The target is a HutD-family protein from Aquimarina.

Target sequence: MEITVITADTFKINTWSGGTTTQFFMYPPTANYKELNFDFRLSMATVAVEKSVFTSLPGVSRILLVLDGEITLQHENQHTKQLSKLDSDVFEGGWKTSSIGKCTDFNLMTTGNTVGTLDARNVTQNENISYAIQNKRDWVFVYTYSGEVSVNINDKTYTISQSDMLMVHQPIATTIRINAIKDSTLVFSEITTNY

Starting nanobody (VHH) sequence: QVQLQESGGGSVQPGGSLTLSCAASGYTYNIVRMGWFRQAPGKENEGVAAIMIYDGSTTYADSVKGRFTISRDNAKDTVYLRMNSLKPEDTAIYYCASKVIDLRRAYFEEYWGQGTQVTVSS

Backbone model:
């Protein structure tokens, strides 16, 4: 089991015509987003325009979770879903997707036999929560969108400040204990490669 | 929830052909991709070919392009892998896999068959 705190100053930020996208992690590290040759990618987008048309990403499976704002996702011939804060949607990147509304959203993209989850929680200052890592996960990520938390894993303590990310690679089936130093919003992602 | 049953494996000489099939059953309505993976002895699992359910588009590993063809029979929830010009390095256990969307839990899950052996040798 390998545990790393990835600090916000290491993330790549791209500006586009309707907002920004921050890439948190892409595996393998040699992958290129434009070639869609990653196993998975974690990112966050700030959408500053009312209407957006998503770039088609054939073969990419997506989970989108709203951290701030409110949007409606329209997937042509598939489904439409209205998302408020901490709601999520799941769709294929090859679908014809558009959105209405402005938001900040967290994204998991996976390809091939890689799958994963996204979940978000609000934690009140001084609250303790337990997050159980399920068996057969290859990565677990904890992102502090706002606030600050103290995380205990295997009797070691890590402080995850605002905009920092905890990465646990090849976790041994264990519990992550989280104490909120401040009122916090956290995003959890678990990744399995299914080799 | 989804069950996958492979068939069509066997032994052939180099340059020969085989067709594998994979029948899906159970809750098949939310399958978004079906494909084939293979594992040779002592090697990692390798993606071979996949077909996207929503538009029928296909992808192939570079090692099989031009030799292998994936196709789908929508009426029977069955995909086929037609393998031509087989080489000794194609010897492996071939697994069918499906990726399924779970709209209620907001995640994807992958299901695997038991595998079928393909052996290419003189």
């Amino acid at each position: 089991m390998e545990i790393t705190v990835i600090t916000a100053d290491t993330f790549k930020i791209n500006t586009w015509s309707g907002g920004t996208t921050t890439q948190f992690f892409m595996y393998p590290p040699t992958a290129n987003y434009k070639e869609l040759n990653f196993d998975f990618r974690l990112s966050m987008a700030t959408v500053a325009v009312e209407k957006s048309v998503f770039t088609s990403l054939p073969g990419v499976s997506r989970i989108l979770l709203v951290l701030d704002g409110e949007i409606t996702l329209q997937h042509e011939n598939q489904h439409t879903k209205q998302l408020s804060k901490l709601d999520s949607d799941v769709f294929e990147g090859g679908w014809k997707t558009s959105s209405i509304g402005k938001c900040t959203d967290f994204n998991l993209m996976t390809t091939g036999n890689t799958v994963g989850t996204l979940d978000a929680r609000n934690v009140t200052q001084n609250e303790n929560i337990s997050y159980a890592i399920q068996n057969k996960r290859d990565w677990v990520f904890v992102y502090t969108y706002s606030g600050e938390v103290s995380v205990n894993i295997n009797d070691k303590t890590y402080t995850i400040s605002q905009s920092d990310m905890l990465m646990v690679h090849q976790p041994i089936a264990t519990t992550i204990r989280i104490n909120a130093i401040k009122d916090s919003t956290l995003v959890f992602s678990e990744i399995t490669t299914n080799y | 929830q989804v069950q996958l049953q492979e068939s069509g494996g066997g032994s052939v000489q180099p340059g020969g052909s085989l067709t594998l099939s994979c029948a899906a059953s159970g809750y098949t309505y939310n399958i978004v991709r079906m494909g084939w993976f293979r594992q040779a002895p002592g090697k990692e699992n390798e993606g071979v070919a996949a077909i996207m359910i929503y538009d029928g588009s296909t992808t192939y590993a570079d090692s099989v392009k031009g030799r292998f063809t994936i196709s789908r029979d929508n009426a029977k929830d069955t995909v086929y892998l037609r393998m031509n010009s087989l080489k000794p390095e194609d010897t492996a256990i071939y697994y069918c896999a499906s990726k399924v969307i779970d709209l209620r839990r907001a995640y994807f899950e992958e299901y695997w068959g038991q595998g079928t052996q393909v052996t290419v040798s003189s």

The structures and binding effects described here may be plausible, but all are computed, not measured.

## Candidate 1: E110M

E110, in the binder's CDR3, rests against target loop residue N113. The E110M mutant should bind the target more avidly than the starting design. M110 keeps that contact and also reaches target V115 and N194, so a flexible nonpolar chain probably suits this partly hydrophobic spot better than a carboxylate. This candidate becomes the running best.

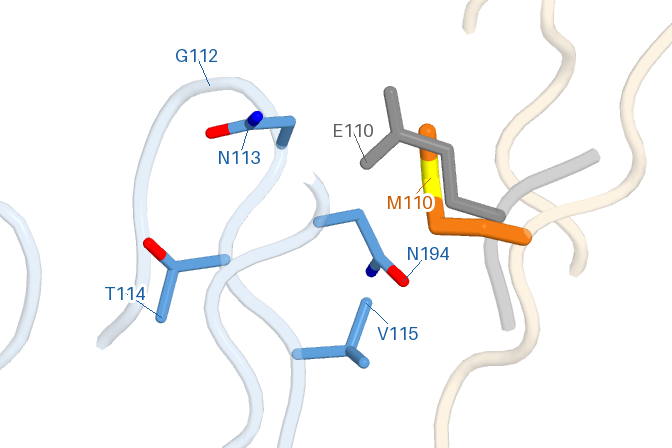
E110M beside target N113, V115 and N194, with the old side chain gray, the new one orange and target residues blue. Throughout, dashed lines are the polar contacts of just the one model drawn; a bond that most other predictions lack is treated as absent in the text.

## Candidate 2: Y107F/F108H

In CDR3, Y107 lies against target T117, while F108 sits among target strand residues S61, R62, I63, V90 and V115. Our model suggests that Y107F/F108H severely hinders recognition of the target. No reliable pose emerges. The smaller, more polar histidine may suit the nonpolar patch poorly, but the swaps are not separated, and neither is kept.

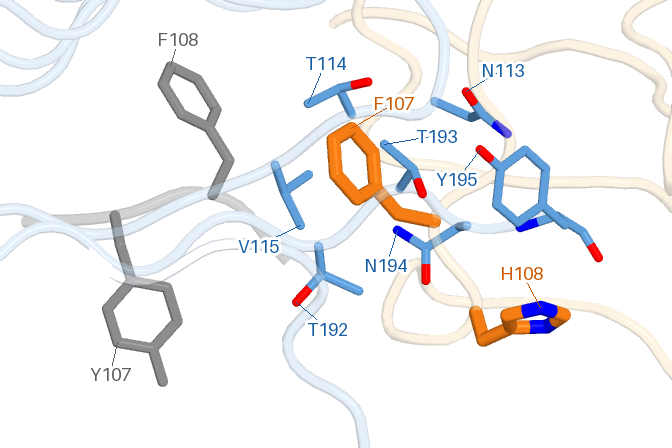
Y107F/F108H overlaid on the earlier design's pose, with target N113, V115, N194 and Y195.

## Candidate 3: M110D

Binder M110 touches target N113, V115 and N194. M110D is likely very detrimental to binding relative to the running best. The variant cannot be placed with confidence, but a short, charged side chain presumably covers this surface poorly and is costly to remove from water. M110 stays.

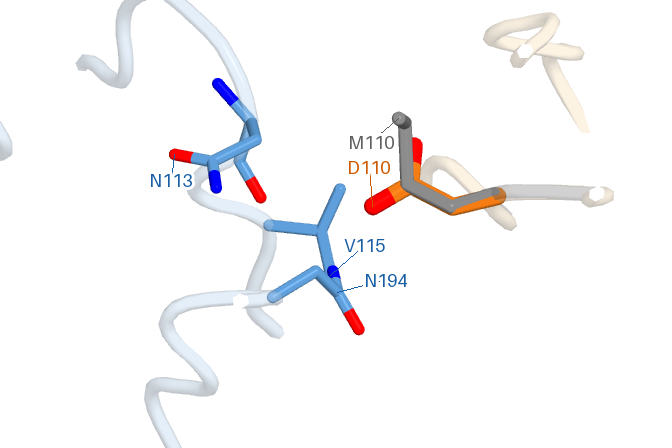
M110D overlaid on the earlier design's pose, with target N113, V115 and N194.

## Candidate 4: F108Y

This swap adds a hydroxyl to the binder ring that contacts target S61, R62, I63, V90 and V115. F108Y is expected to weaken binding sharply. There is no trustworthy complex to inspect. Perhaps the loop, with its present sequence, cannot position the hydroxyl where it has room and a partner. The swap is dropped.

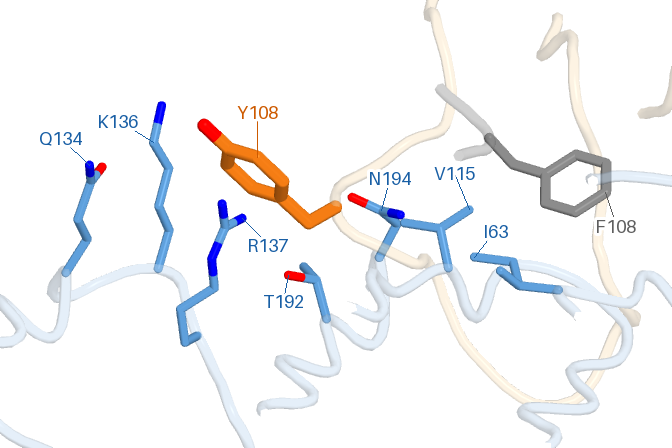
F108Y overlaid on the earlier design's pose, with target I63, V115, Q134 and R137.

## Candidate 5: Y107L

Binder Y107 leans on target T117. The Y107L mutant should bind the target more avidly than the running best. L107 only grazes target I63, V90, G116 and T117, but binder M110 and W112 both gain contact with target Y195. The benefit may come from how the binder settles rather than from leucine's own packing. L107 is carried forward.

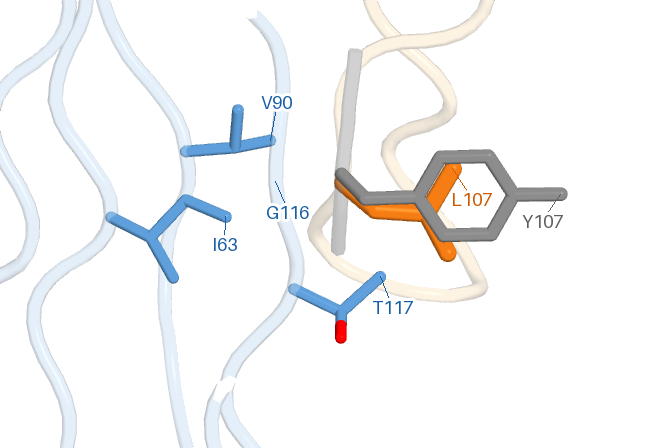
Y107L with target I63, V90, G116 and T117.

## Candidate 6: F108Y beside L107

With leucine as its neighbor, binder F108 contacts target S61, R62, I63 and V90. Our model suggests that F108Y greatly hinders recognition of the target. The binding geometry is again uncertain, and leucine at 107 is apparently not enough to accommodate the hydroxyl. The running best is unchanged.

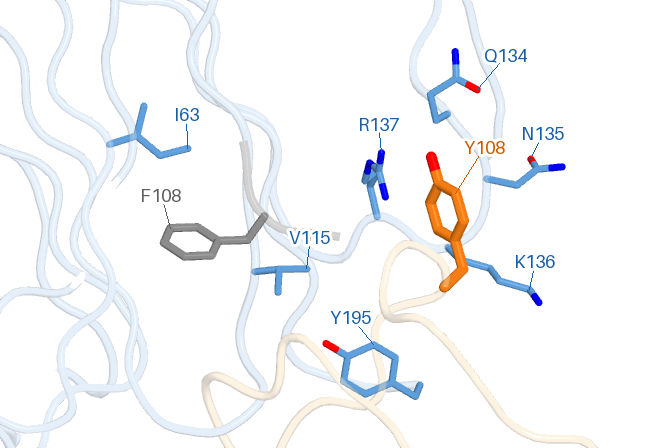
F108Y overlaid on the earlier design's pose, with target I63, V115, R137 and Y195.

## Candidate 7: F108D

Here a short acid replaces the binder ring lying against target S61, R62, I63 and V90. F108D is likely highly detrimental to binding. No dependable pose results. Aspartate probably gives up too much nonpolar surface while bringing a charge close to target I63 and V90. It is not kept.

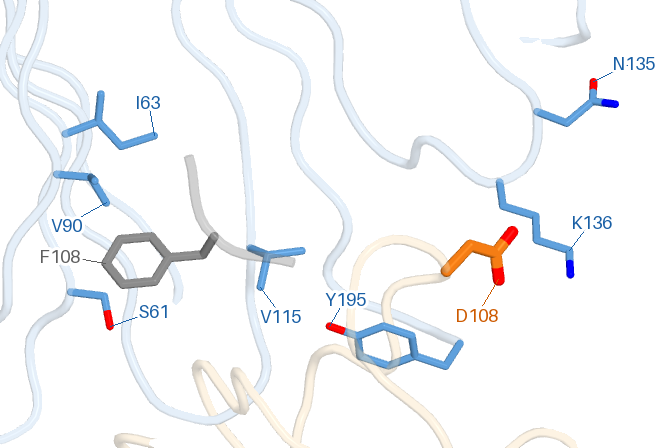
F108D overlaid on the earlier design's pose, with target S61, I63, V90 and V115.

## Candidate 8: M52R/F108Y

M52, in CDR2, just brushes target E92, and binder F108 occupies its patch around target I63 and V90. M52R/F108Y is expected to weaken binding substantially. The complex is too uncertain to yield contacts. F108Y alone produces a large predicted loss in this background, so the arginine need not be responsible. Both swaps are dropped.

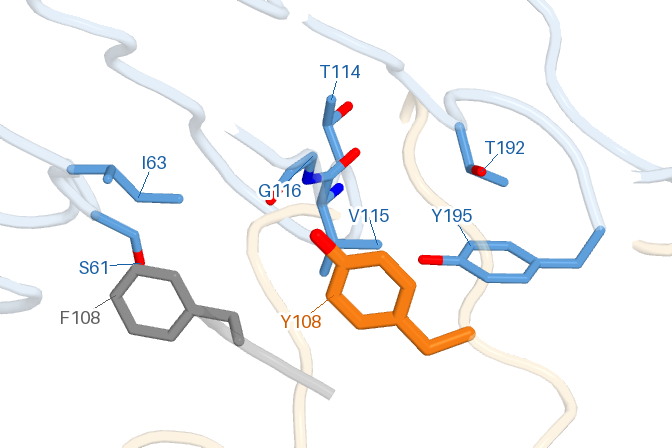
F108Y overlaid on the earlier design's pose, with target S61, I63, V115 and G116.

## Candidate 9: I101V/L103R/L107F

Within CDR3, I101 rests on target V90 and W95. L103 lightly touches target H79, K81 and V90, and L107 skims target I63, V90, G116 and T117. The I101V/L103R/L107F mutant should bind the target more avidly than the running best.

V101 retains only target V90, R103 remains in light contact, and F107 settles on target T117. Binder F108 gains a backbone-to-backbone hydrogen bond with target G116, and binder E109 forms salt bridges with target K136 and R137. Meanwhile, binder A106 and M110 lose target S88 and V115, respectively. The loop seems to reseat along the target strand, though this comparison credits no single swap. All three are carried forward.

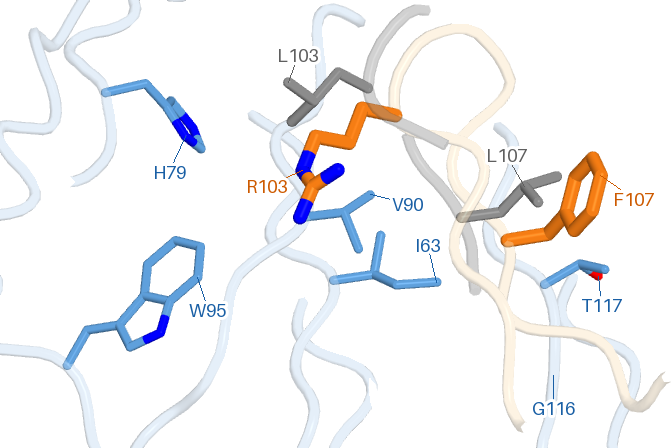
L107F and L103R with target H79, V90, W95 and T117.

## Candidate 10: V101I

Binder V101 touches target V90, and this swap restores the original isoleucine. Our model suggests that V101I strongly hinders recognition of the target. I101 still meets V90. Binder E109 loses its salt bridge to target K136, while binder K99 gains a hydrogen bond to target S61 and binder M110 regains target V115. These contacts do not explain so large a drop, although the extra carbon may disturb how the loop sits. V101 stays.

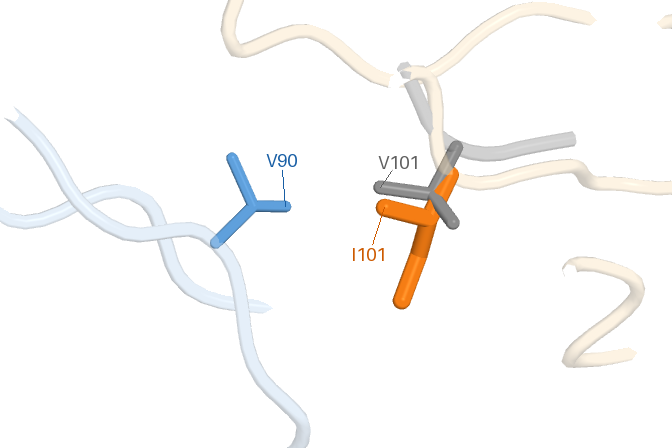
V101I with target V90.

## Candidate 11: M52R

Binder M52 makes only glancing contact with target E92. Relative to the running best, M52R is likely neutral for binding. R52 lies against target G59 and forms no salt bridge with E92, while binder R103 gains a hydrogen bond to the backbone of target V90. Position 52 appears peripheral enough to accept either long side chain. The running best keeps methionine.

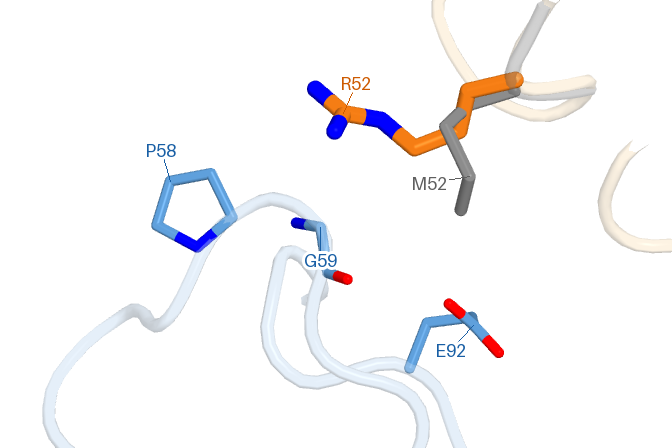
M52R with target P58, G59 and E92.

## Candidate 12: F107A/F108Y

Binder F107 rests on target T117. F108 contacts target S61, R62, I63, V90 and V115, and its backbone pairs with that of target G116. F107A/F108Y is expected to improve binding.

Both positions keep those contacts, and Y108 adds hydrogen bonds to target E92 and the backbones of target R62 and F91. Binder K99 gains a hydrogen bond to target S61. Less favorably, binder R105 approaches the like-charged target R137, and binder E109 loses its bridge to target K136.

Tyrosine's hydroxyl now has partners, perhaps because a small neighbor lets the ring settle into place. However, the earlier tyrosine candidates also lack V101 and R103, so the reversal cannot be assigned to alanine alone. Both swaps join the running best.

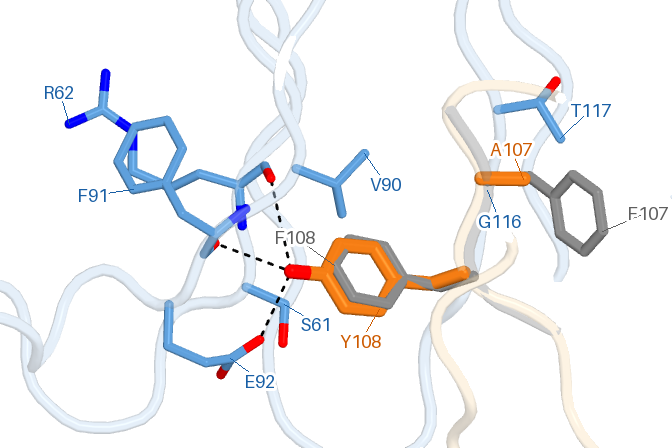
F107A/F108Y with target R62, F91, E92, G116 and T117.

## Candidate 13: Y108L

Binder Y108 fills the patch around target I63, V90 and V115 and hydrogen-bonds to target R62, F91 and E92. The Y108L mutant should bind the target about as well as the running best does. Leucine gives up those hydrogen bonds, and binder K99 loses its bond to target S61. Packing against target S61, I63, V90 and V115 survives, as does the backbone bond to G116. In this loop, those shared features seem to matter more than the hydroxyl. Y108 stays.

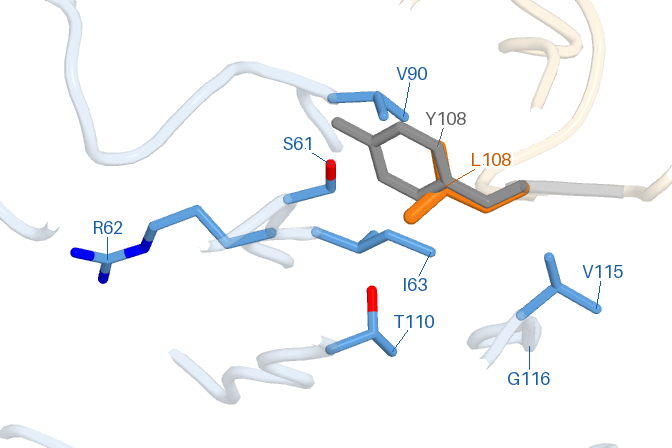
Y108L with target S61, I63, V90, V115 and G116.

## Candidate 14: Y108W

A larger ring replaces binder Y108, which lies on target S61, R62, I63, V90 and V115 with its hydroxyl hydrogen-bonded. Our model suggests that Y108W has little effect on recognition of the target. Tryptophan keeps the packing and the backbone bond to target G116, and extends to target L108 and T110. Binder A106 also meets target I63. The added packing may offset the loss of the hydroxyl's bonds and of binder K99's bond to target S61. The swap is not adopted.

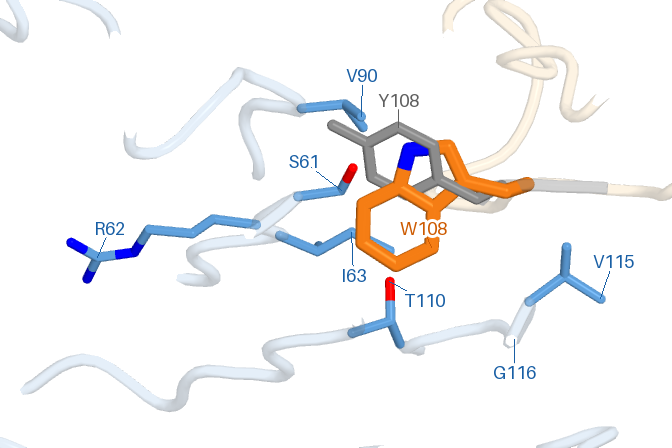
Y108W with target R62, I63, V90, T110 and V115.

## Candidate 15: R33Y/Y54L

R33, in CDR1, touches target G112 and hydrogen-bonds to target N113. Y54, in CDR2, lies against target G94 and W95. R33Y/Y54L is likely very detrimental to binding. Y33 bonds to the G112 backbone instead, and L54 merely brushes target Q78. Binder K99 loses its bonds to target T110 and T114, and Y108 loses its packing against target R62. The disturbance seems to spread into CDR3, but either swap could be the cause. Neither is kept.

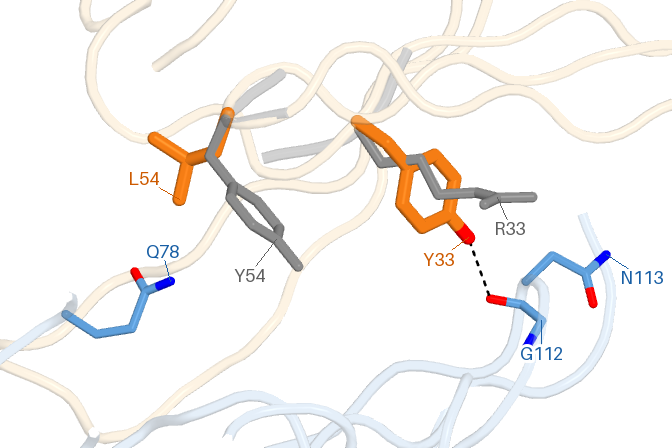
R33Y/Y54L with target Q78, G112 and N113, the old binder overlaid on the new pose.

## Candidate 16: K99L

K99, in CDR3, hydrogen-bonds to target S61 and T110 and to the backbones of target G112 and T114, while lying against target V115. K99L is expected to weaken binding greatly. L99 hardly reaches S61 and V115. Binder R33 loses its bond to target N113 and binder F37 leaves target Y195, although binder M52 and W112 pick up target E92 and N194. The likely cause is that leucine cannot replace an ammonium group donating hydrogen bonds to a cluster of oxygens. K99 stays.

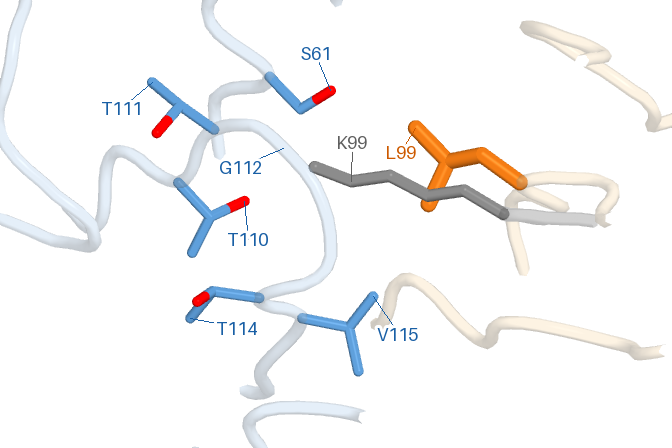
K99L with target S61, T110, G112, T114 and V115.

## Candidate 17: A106P/A107L/E109G

In CDR3, A106 shares a backbone hydrogen bond with target L118, A107 touches target T117, and E109 forms a salt bridge with target R137. The A106P/A107L/E109G mutant should bind the target far less avidly than the running best. P106 meets target S88 and V90 but loses the backbone bond, consistent with proline's lack of an amide hydrogen. L107 still touches T117, while G109 loses the salt bridge and only skims target V115. Either loss could matter, and no swap is isolated. All three are dropped.

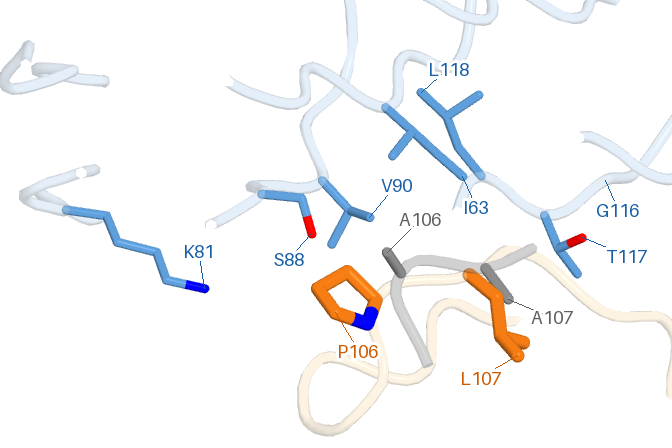
A106P and A107L with target S88, V90, T117 and L118.

## Candidate 18: Y54F

Binder Y54 rests against target G94 and W95. Our model suggests that Y54F leaves recognition of the target essentially unchanged. F54 makes the same contacts, implying that the ring does the work and the hydroxyl adds little. Y54 stays.

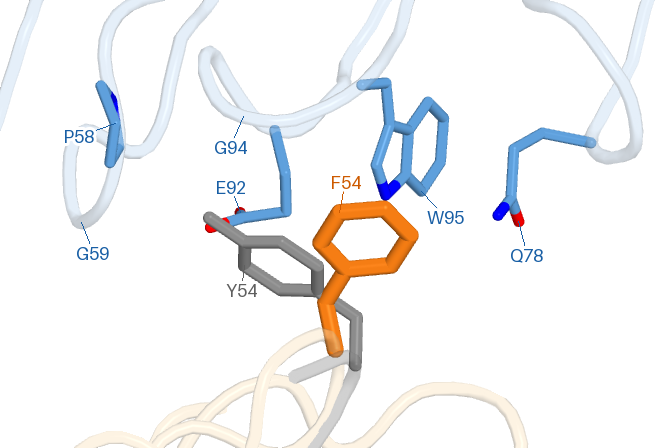
Y54F with target E92, G94 and W95.

## The final design

The overall best is candidate 12, which differs from the start by I101V/L103R/Y107A/F108Y/E110M. It is predicted to bind far better than the starting nanobody, and its interface is modelled with confidence.

Final sequence: QVQLQESGGGSVQPGGSLTLSCAASGYTYNIVRMGWFRQAPGKENEGVAAIMIYDGSTTYADSVKGRFTISRDNAKDTVYLRMNSLKPEDTAIYYCASKVVDRRRAAYEMYWGQGTQVTVSS

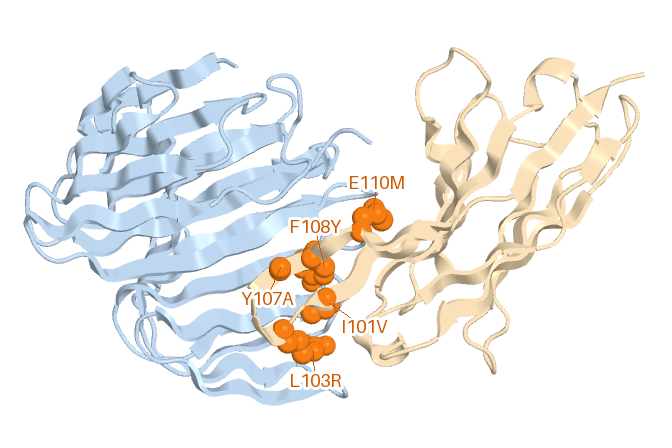
The whole final complex, with the target pale blue, the binder pale orange and side chains that differ from the start as orange spheres.

## What this target wants

The predictions favor a CDR3 that runs along the target strand, with the backbones of binder positions 106 and 108 bonded to target L118 and G116. Position 108 needs a sizeable, mostly nonpolar side chain against target I63, V90 and V115. Tyrosine, leucine and tryptophan fare similarly in the final loop, which has alanine at 107, but tyrosine depends heavily on the surrounding sequence. Valine is strongly preferred to isoleucine at 101 where the two are compared directly, and methionine is preferred to either acid at 110.

Among polar contacts, the predictions favor lysine at binder position 99, bonded into the target's T110 to T114 segment. Evidence from combined swaps also supports keeping binder E109 opposite target R137, binder R33 beside target N113, and an aromatic ring at 54 against target G94 and W95. That ring needs no hydroxyl, and position 52 accepts methionine or arginine.

The predictions argue against leucine at 99 and aspartate at 108 or 110. Histidine at 108, proline at 106 and glycine at 109 are also best avoided, though each is seen only alongside other swaps.